Mutational series of a minibinder against a YCII-related domain protein

The target is a YCII-related domain-containing protein from Actinomycetes.

Target sequence: MPIFALEYTYVDSPDDLTAHRPAHRAFLAGELPGVTILSSGPYTGPGGAGALLILRADSAEDLLATMDQDPFHQLGLIPERSVHEWTPVNGPWAT

Starting binder sequence: SPVKSAREIFKEYKERGARELVIVRKGDYYVLYYIDKNGKGMAAILDKNYNLIKEEEDDFALKLR

Modelled complex:
């Protein structure tokens, strides 16, 4: 099953992100049909708000269909997303 | 000429009123899914340099809402 890098660009609205982050984290911790989260977290440091997710799924379109139920996406807090198939060379998921 | 990027493509389409922007790399090309300013679901097929090959109606972005 392939691994993907999914990147989110968040709206520049820290209060909206903070208000809805508990529901967002509950979604990521719940059942995700066809998706396994290997790692995820927000970008830190200077720059725009966003997140990186490393996922196993059958395809980019399948993972997007599952991930579209995220409260952050449903509320319009993720205006831009990108997906790249990704091959770990080092680290815990490399073989 | 300057090399385009996903960020420049997002900016260009947002300026035309597009929303729900998601770009997927498909090996030698990209698919940009979006909802146009009239609420129509679209897919833009871009080459490896982000130049537009074609656009077509596609309801995938509507299903992501």
């Amino acid at each position: 099953m392939p691994i993907f890098a999914l990147e989110y660009t968040y709206v520049d609205s820290p209060d909206d992100l903070t208000a809805h982050r508990p529901a967002h984290r509950a979604f990521l911790a719940g059942e995700l049909p066809g998706v396994t989260i290997l790692s995820s977290g927000p970008y830190t440091g200077p720059g725009g708000a966003g997140a990186l997710l490393i996922l196993r799924a059958d395809s980019a379109e399948d993972l997007l269909a599952t991930m579209d139920q995220d409260p952050f996406h449903q509320l319009g807090l993720i205006p831009e997303r990108s997906v790249h198939e990704w091959t770990p060379v080092n680290g815990p998921w490399a073989t | 000429s300057p090399v385009k990027s996903a960020r420049e493509i997002f900016k260009e389409y947002k300026e035309r009123g597009a929303r729900e922007l998601v770009i997927v790399r498909k090996g030698d090309y990209y698919v940009l899914y979006y909802i146009d300013k009239n609420g129509k679901g679209m897919a833009a097929i871009l080459d490896k340099n982000y130049n537009l090959i074609k656009e077509e109606e596609d309801d995938f972005a509507l299903k992501l809402r």

All structures and binding effects here are computed predictions, not measurements.

Binder mutation K26P is predicted to weaken binding to the target severely. K26, in the binder's first strand, forms a salt bridge with target E61, while the proline variant has no reliable placement on the target. Proline removes the charge, but it also lacks an amide hydrogen and fits poorly in strands, so the damage may come from the backbone. The starting sequence remains the working design.

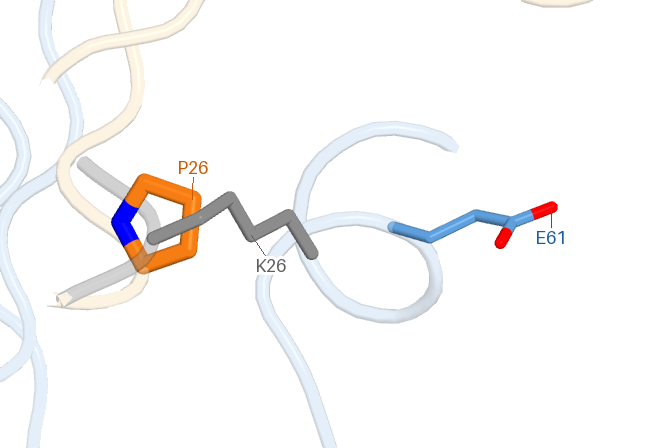
Binder K26P beside target E61, with the old side chain in gray, the new one in orange and the target in blue. In every panel, a dashed line is a polar contact in that particular model; the text counts only contacts that most of the models share.

Together, E20Q, I23Y and R65T leave a weaker predicted binder. In the working design, loop residue E20 hydrogen bonds to target H73, and R65 only grazes target D68, H73 and Q74. Binder I23 pairs its backbone with target R81 and V83 and rests against target S82. The variant's bound arrangement is uncertain. A bulky tyrosine could crowd the paired strands, but its effect cannot be separated from the others, and none of the three is kept.

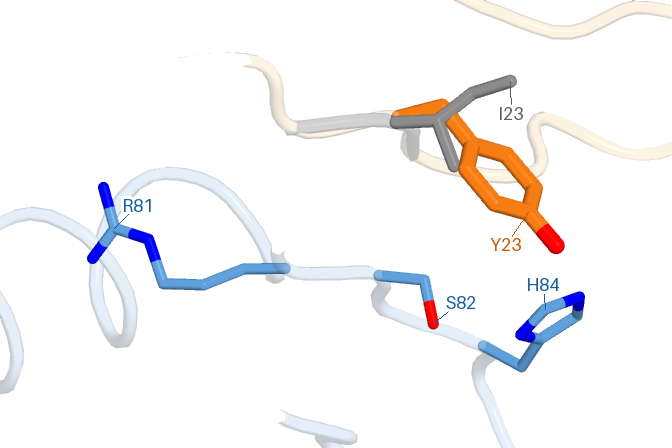
Binder I23Y with target R81, S82 and H84.

The V22I, K26E and M42K variant is expected to bind far less tightly than the working design. Binder V22 normally lies against target L64 and R81, whereas M42, in the binder's third strand, makes no consistent contact. No dependable complex emerges after the changes. Glutamate at binder position 26 would face the like charge of target E61, a plausible cost, although either other mutation could contribute. The set is dropped.

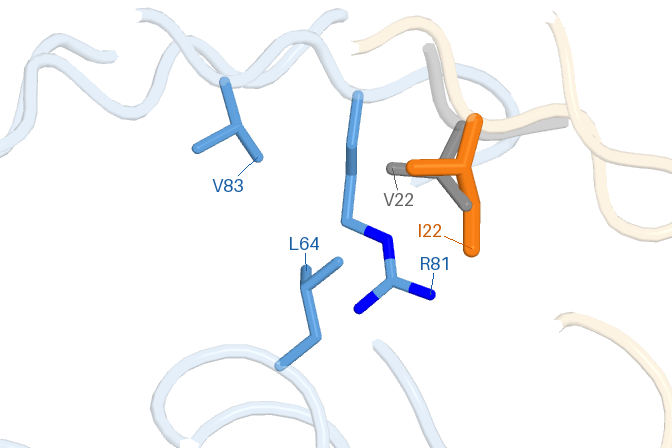
Binder V22I with target L64, R81 and V83.

L21I weakens predicted binding. Binder L21, in the first strand, makes backbone hydrogen bonds with target P79 and R81 and touches target E80. With isoleucine, the binder cannot be placed with confidence, so there are no new contacts to compare. The side chains are the same size, which suggests that shape matters here. Leucine stays.

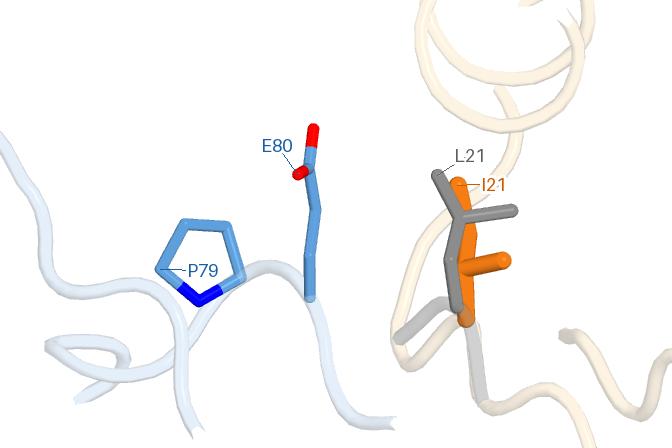
Binder L21I with target P79 and E80.

F60Y strengthens modelled binding to the target. The phenylalanine, in a binder loop, sits against target E61 and L64. Tyrosine keeps only the contact with target L64, and binder E20 loses its hydrogen bond to target H73, so the contacts do not explain the gain. A hydroxyl may simply suit a ring lying close to charged target residues. F60Y enters the working design.

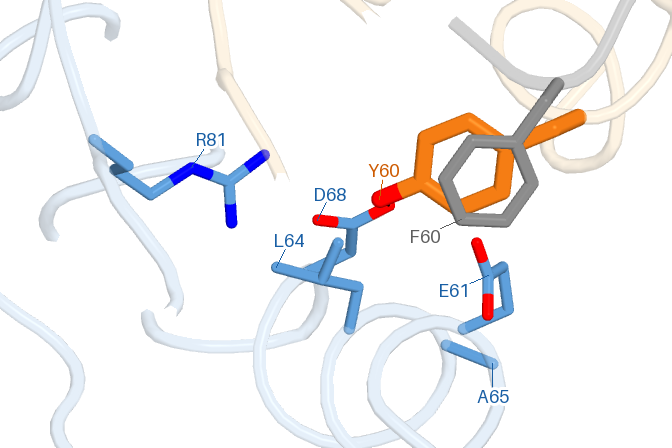
Binder F60Y with target E61, L64, A65, D68 and R81.

Combining E20D, R25M and L64Y yields a stronger predicted binder. The shorter D20 gives up contact with target H73 and only brushes target P79. Binder M25 does what arginine did, bonding through its backbone to target V83 and leaning on target H84. In the binder's last loop, Y64 keeps the leucine's contact with target D68 and also reaches target A65. The broader ring may cover this helix better, but the gain belongs to the group, and all three mutations are carried forward.

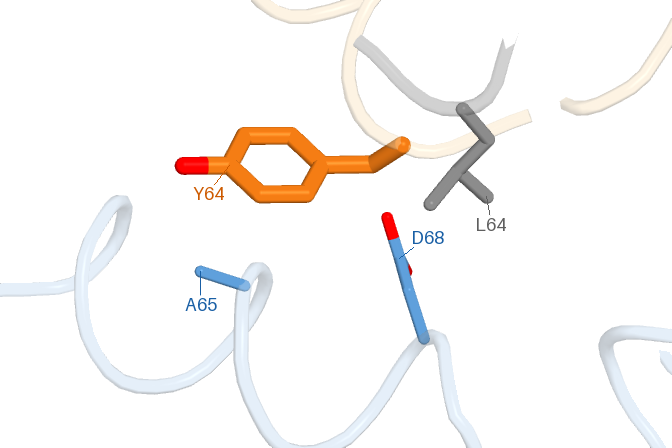
Binder L64Y with target A65 and D68, the old binder superimposed on the new pose.

Taken alone, I23A is predicted to make the binder hold the target less tightly than the working design does. Alanine preserves the backbone hydrogen bonds to target R81 and V83 but no longer reaches target S82. Strand pairing therefore seems to be only part of this position's job, with side-chain packing supplying the rest. Alanine also favors strands less than isoleucine, which is retained.

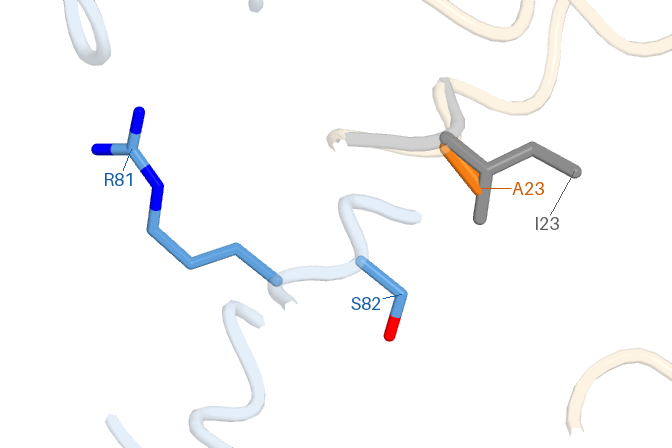
Binder I23A with target R81 and S82.

The combination of V22I, I23L and Y60F weakens computed binding. Binder I22 and L23 keep the same partners as their predecessors, although nearby V24 loses touch with target V83. Binder Y60 has by now acquired a hydrogen bond to target D68. Phenylalanine cannot make it, and lies against target E61 and L64. Losing the hydroxyl fits the earlier F60Y result, but the reshaped strand residues may share the blame. The working design is unchanged.

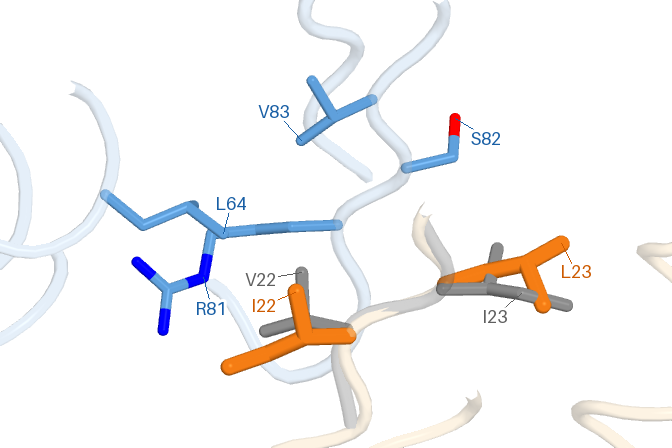
Binder I23L and V22I with target L64, R81, S82 and V83.

L21N is predicted to weaken binding to the target. The backbone hydrogen bonds to target P79 and R81 survive, but the salt bridge from K14, in the binder's first helix, to target E80 disappears. Leucine may help hold that helix in position beside the strand, a role that a small polar side chain would fill poorly. Since isoleucine also fares worse, being hydrophobic is apparently not enough. L21 is kept.

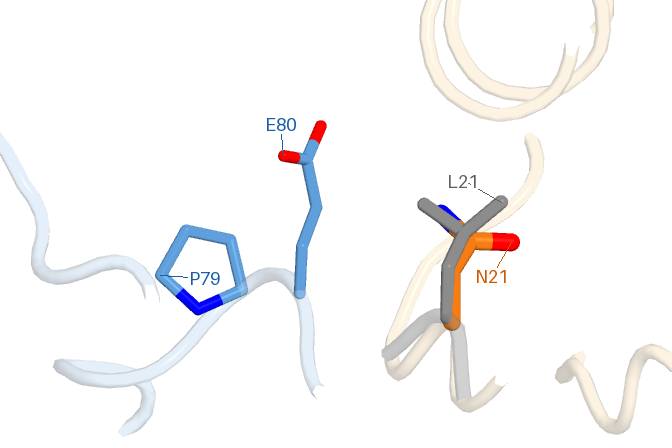
Binder L21N with target P79 and E80.

V24K leaves a much weaker binder in the predictions. Valine, in the binder's first strand, nestles against target A60 and V83, where a target helix meets a strand. The lysine variant settles into no trustworthy pose. A likely reason is the cost of pushing a charge against these nonpolar side chains, even with target E61 nearby. The mutation is discarded.

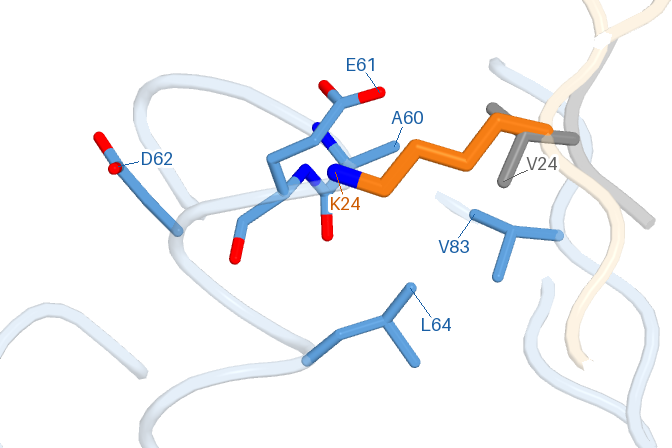
Binder V24K superimposed on the earlier design's pose, with target A60, E61, D62, L64 and V83.

On its own, the K26A variant is expected to bind about as tightly as the working design. The salt bridge to target E61 is gone, alanine only skims target F4, V83 and E85, and binder V24 loses its contact with target V83. The bridge thus appears dispensable, which supports reading the K26P result as a backbone problem. With no gain from alanine, K26 stays.

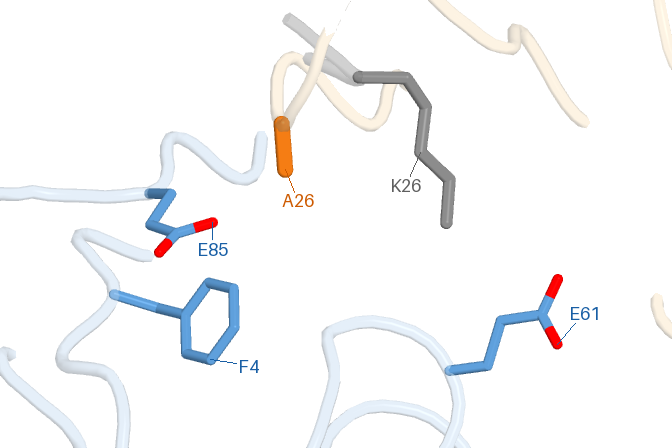
Binder K26A with target F4, E61 and E85.

V24W sharply weakens predicted binding. In place of the valine's fit against target A60 and V83, there is no well-defined complex. Tryptophan is largely nonpolar, so charge cannot be the difficulty as it may be for lysine. Its fused rings are perhaps too wide or the wrong shape for this site. The variant is set aside.

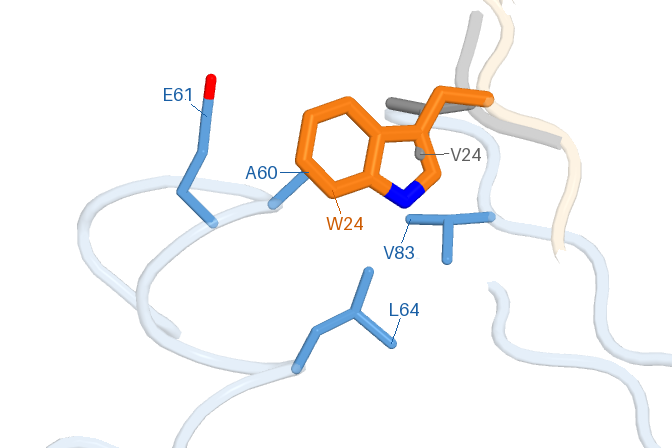
Binder V24W with target A60, E61, L64 and V83.

V24Y strengthens computed binding to the target. Tyrosine keeps the contacts with target A60 and V83, extends to target E61 and L64, and hydrogen bonds to that glutamate. Its single, uncharged ring seems to fit where tryptophan and lysine do not, while offering a polar tip to the acid.

The surrounding interface also shifts. Binder F10 now touches target R81, and binder Y60 settles against target D68. In exchange, binder Y33 loses its hydrogen bond to target E61, and binder M25 loses both its backbone bond to target V83 and its contact with target H84. The extra coverage of the target helix appears to outweigh the shorter strand pairing. V24Y joins the working design.

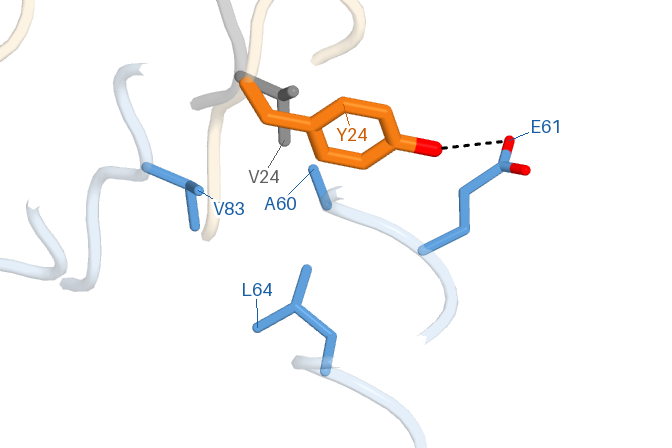
Binder V24Y with target A60, E61, L64 and V83.

M25R, a return to the starting residue, makes for a weaker predicted binder. Methionine and arginine both make only glancing contact with target V83, so the contacts offer no explanation. The result favors methionine in the present background, though it does not establish what R25M contributed earlier, when this position still paired with the target. M25 remains.

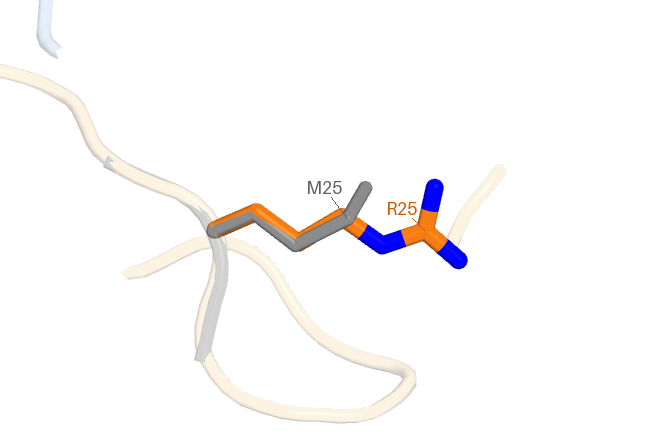
Binder M25R, with no target residue close enough to be drawn.

By itself, D20M is predicted to give tighter binding than the working design. Aspartate in this binder loop scarcely reaches target P79, whereas methionine lies against target G76. Binder Y64 also moves from target D68 to G76. Glycine leaves its backbone exposed, and a long, flexible, nonpolar side chain may cover that surface better than a short, charged one. D20M is carried forward.

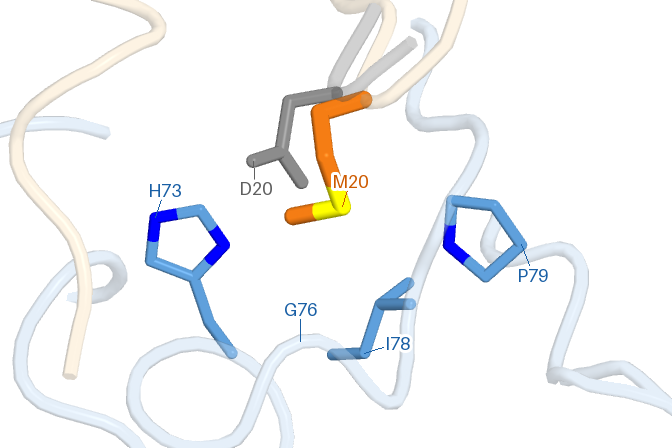
Binder D20M with target H73, G76, I78 and P79.

Introducing M20A, Y24V and K26E together greatly weakens modelled binding. Binder A20 loses target G76 and barely reaches target P79. Binder V24 retains only target V83 from the tyrosine's broad footprint, and E26 has no lasting contact where lysine paired with target E61. Binder F10 also parts from target R81 and S82, and Y64 slips from target G76 back to D68. Binder M25 regains its backbone bond to target V83 and its contact with target H84, without rescuing the variant. Removing two favorable side chains and adding possible charge repulsion could all contribute, in unknown shares. None of the mutations is kept.

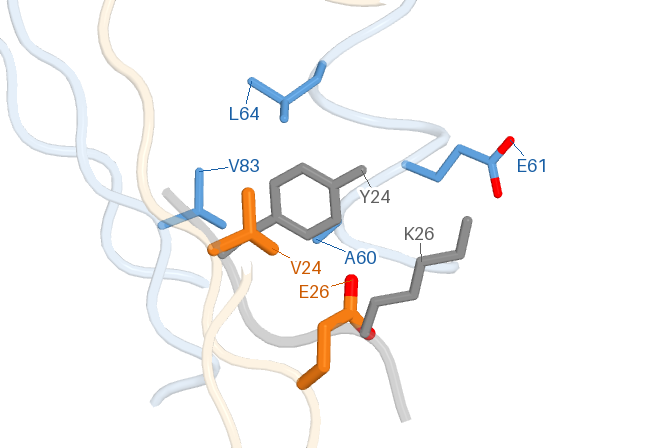
Binder Y24V and K26E with target A60, E61, L64 and V83.

The best design overall carries E20M, V24Y, R25M, F60Y and L64Y relative to the start. It is predicted to bind far better than the starting binder, and its interface is modelled with confidence.

Final binder sequence: SPVKSAREIFKEYKERGARMLVIYMKGDYYVLYYIDKNGKGMAAILDKNYNLIKEEEDDYALKYR

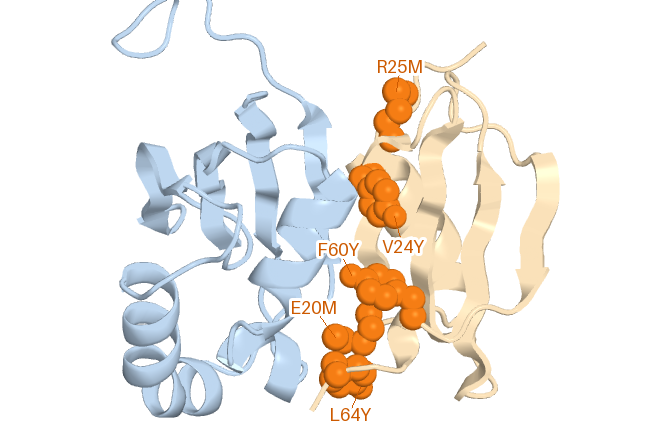
The whole final complex, with the target in pale blue, the binder in pale orange and the side chains that differ from the start as orange spheres.

The predictions favor a binder whose first strand pairs with target P79, R81 and V83 through the backbones of binder positions 21 and 23. Along that strand they prefer leucine at 21 and isoleucine at 23, the latter covering target S82. Binder V22 sits against target L64 and R81, though it is never varied alone. At binder position 24 they favor tyrosine, which spans target A60, L64 and V83 and hydrogen bonds to target E61. Methionine is preferred over arginine at binder position 25, for no evident structural reason.

Around the strand, the favored binder has M20 against target G76 and Y60 hydrogen bonded to target D68. Its Y64 lies along target H73 to G76, and the backbone of its R65 bonds to target Q74, although neither contribution is isolated. From the binder helix, F10 covers target E80 to S82 and K14 forms a salt bridge with target E80. The bridge from binder K26 to target E61 appears optional.

On the binder, the predictions argue against proline and probably glutamate at 26, lysine or tryptophan at 24, alanine at 23, and isoleucine or asparagine at 21. They favor intact strand pairing supported by side chains of closely matched shape, since added bulk or hydrophobic character alone does not ensure better predicted binding.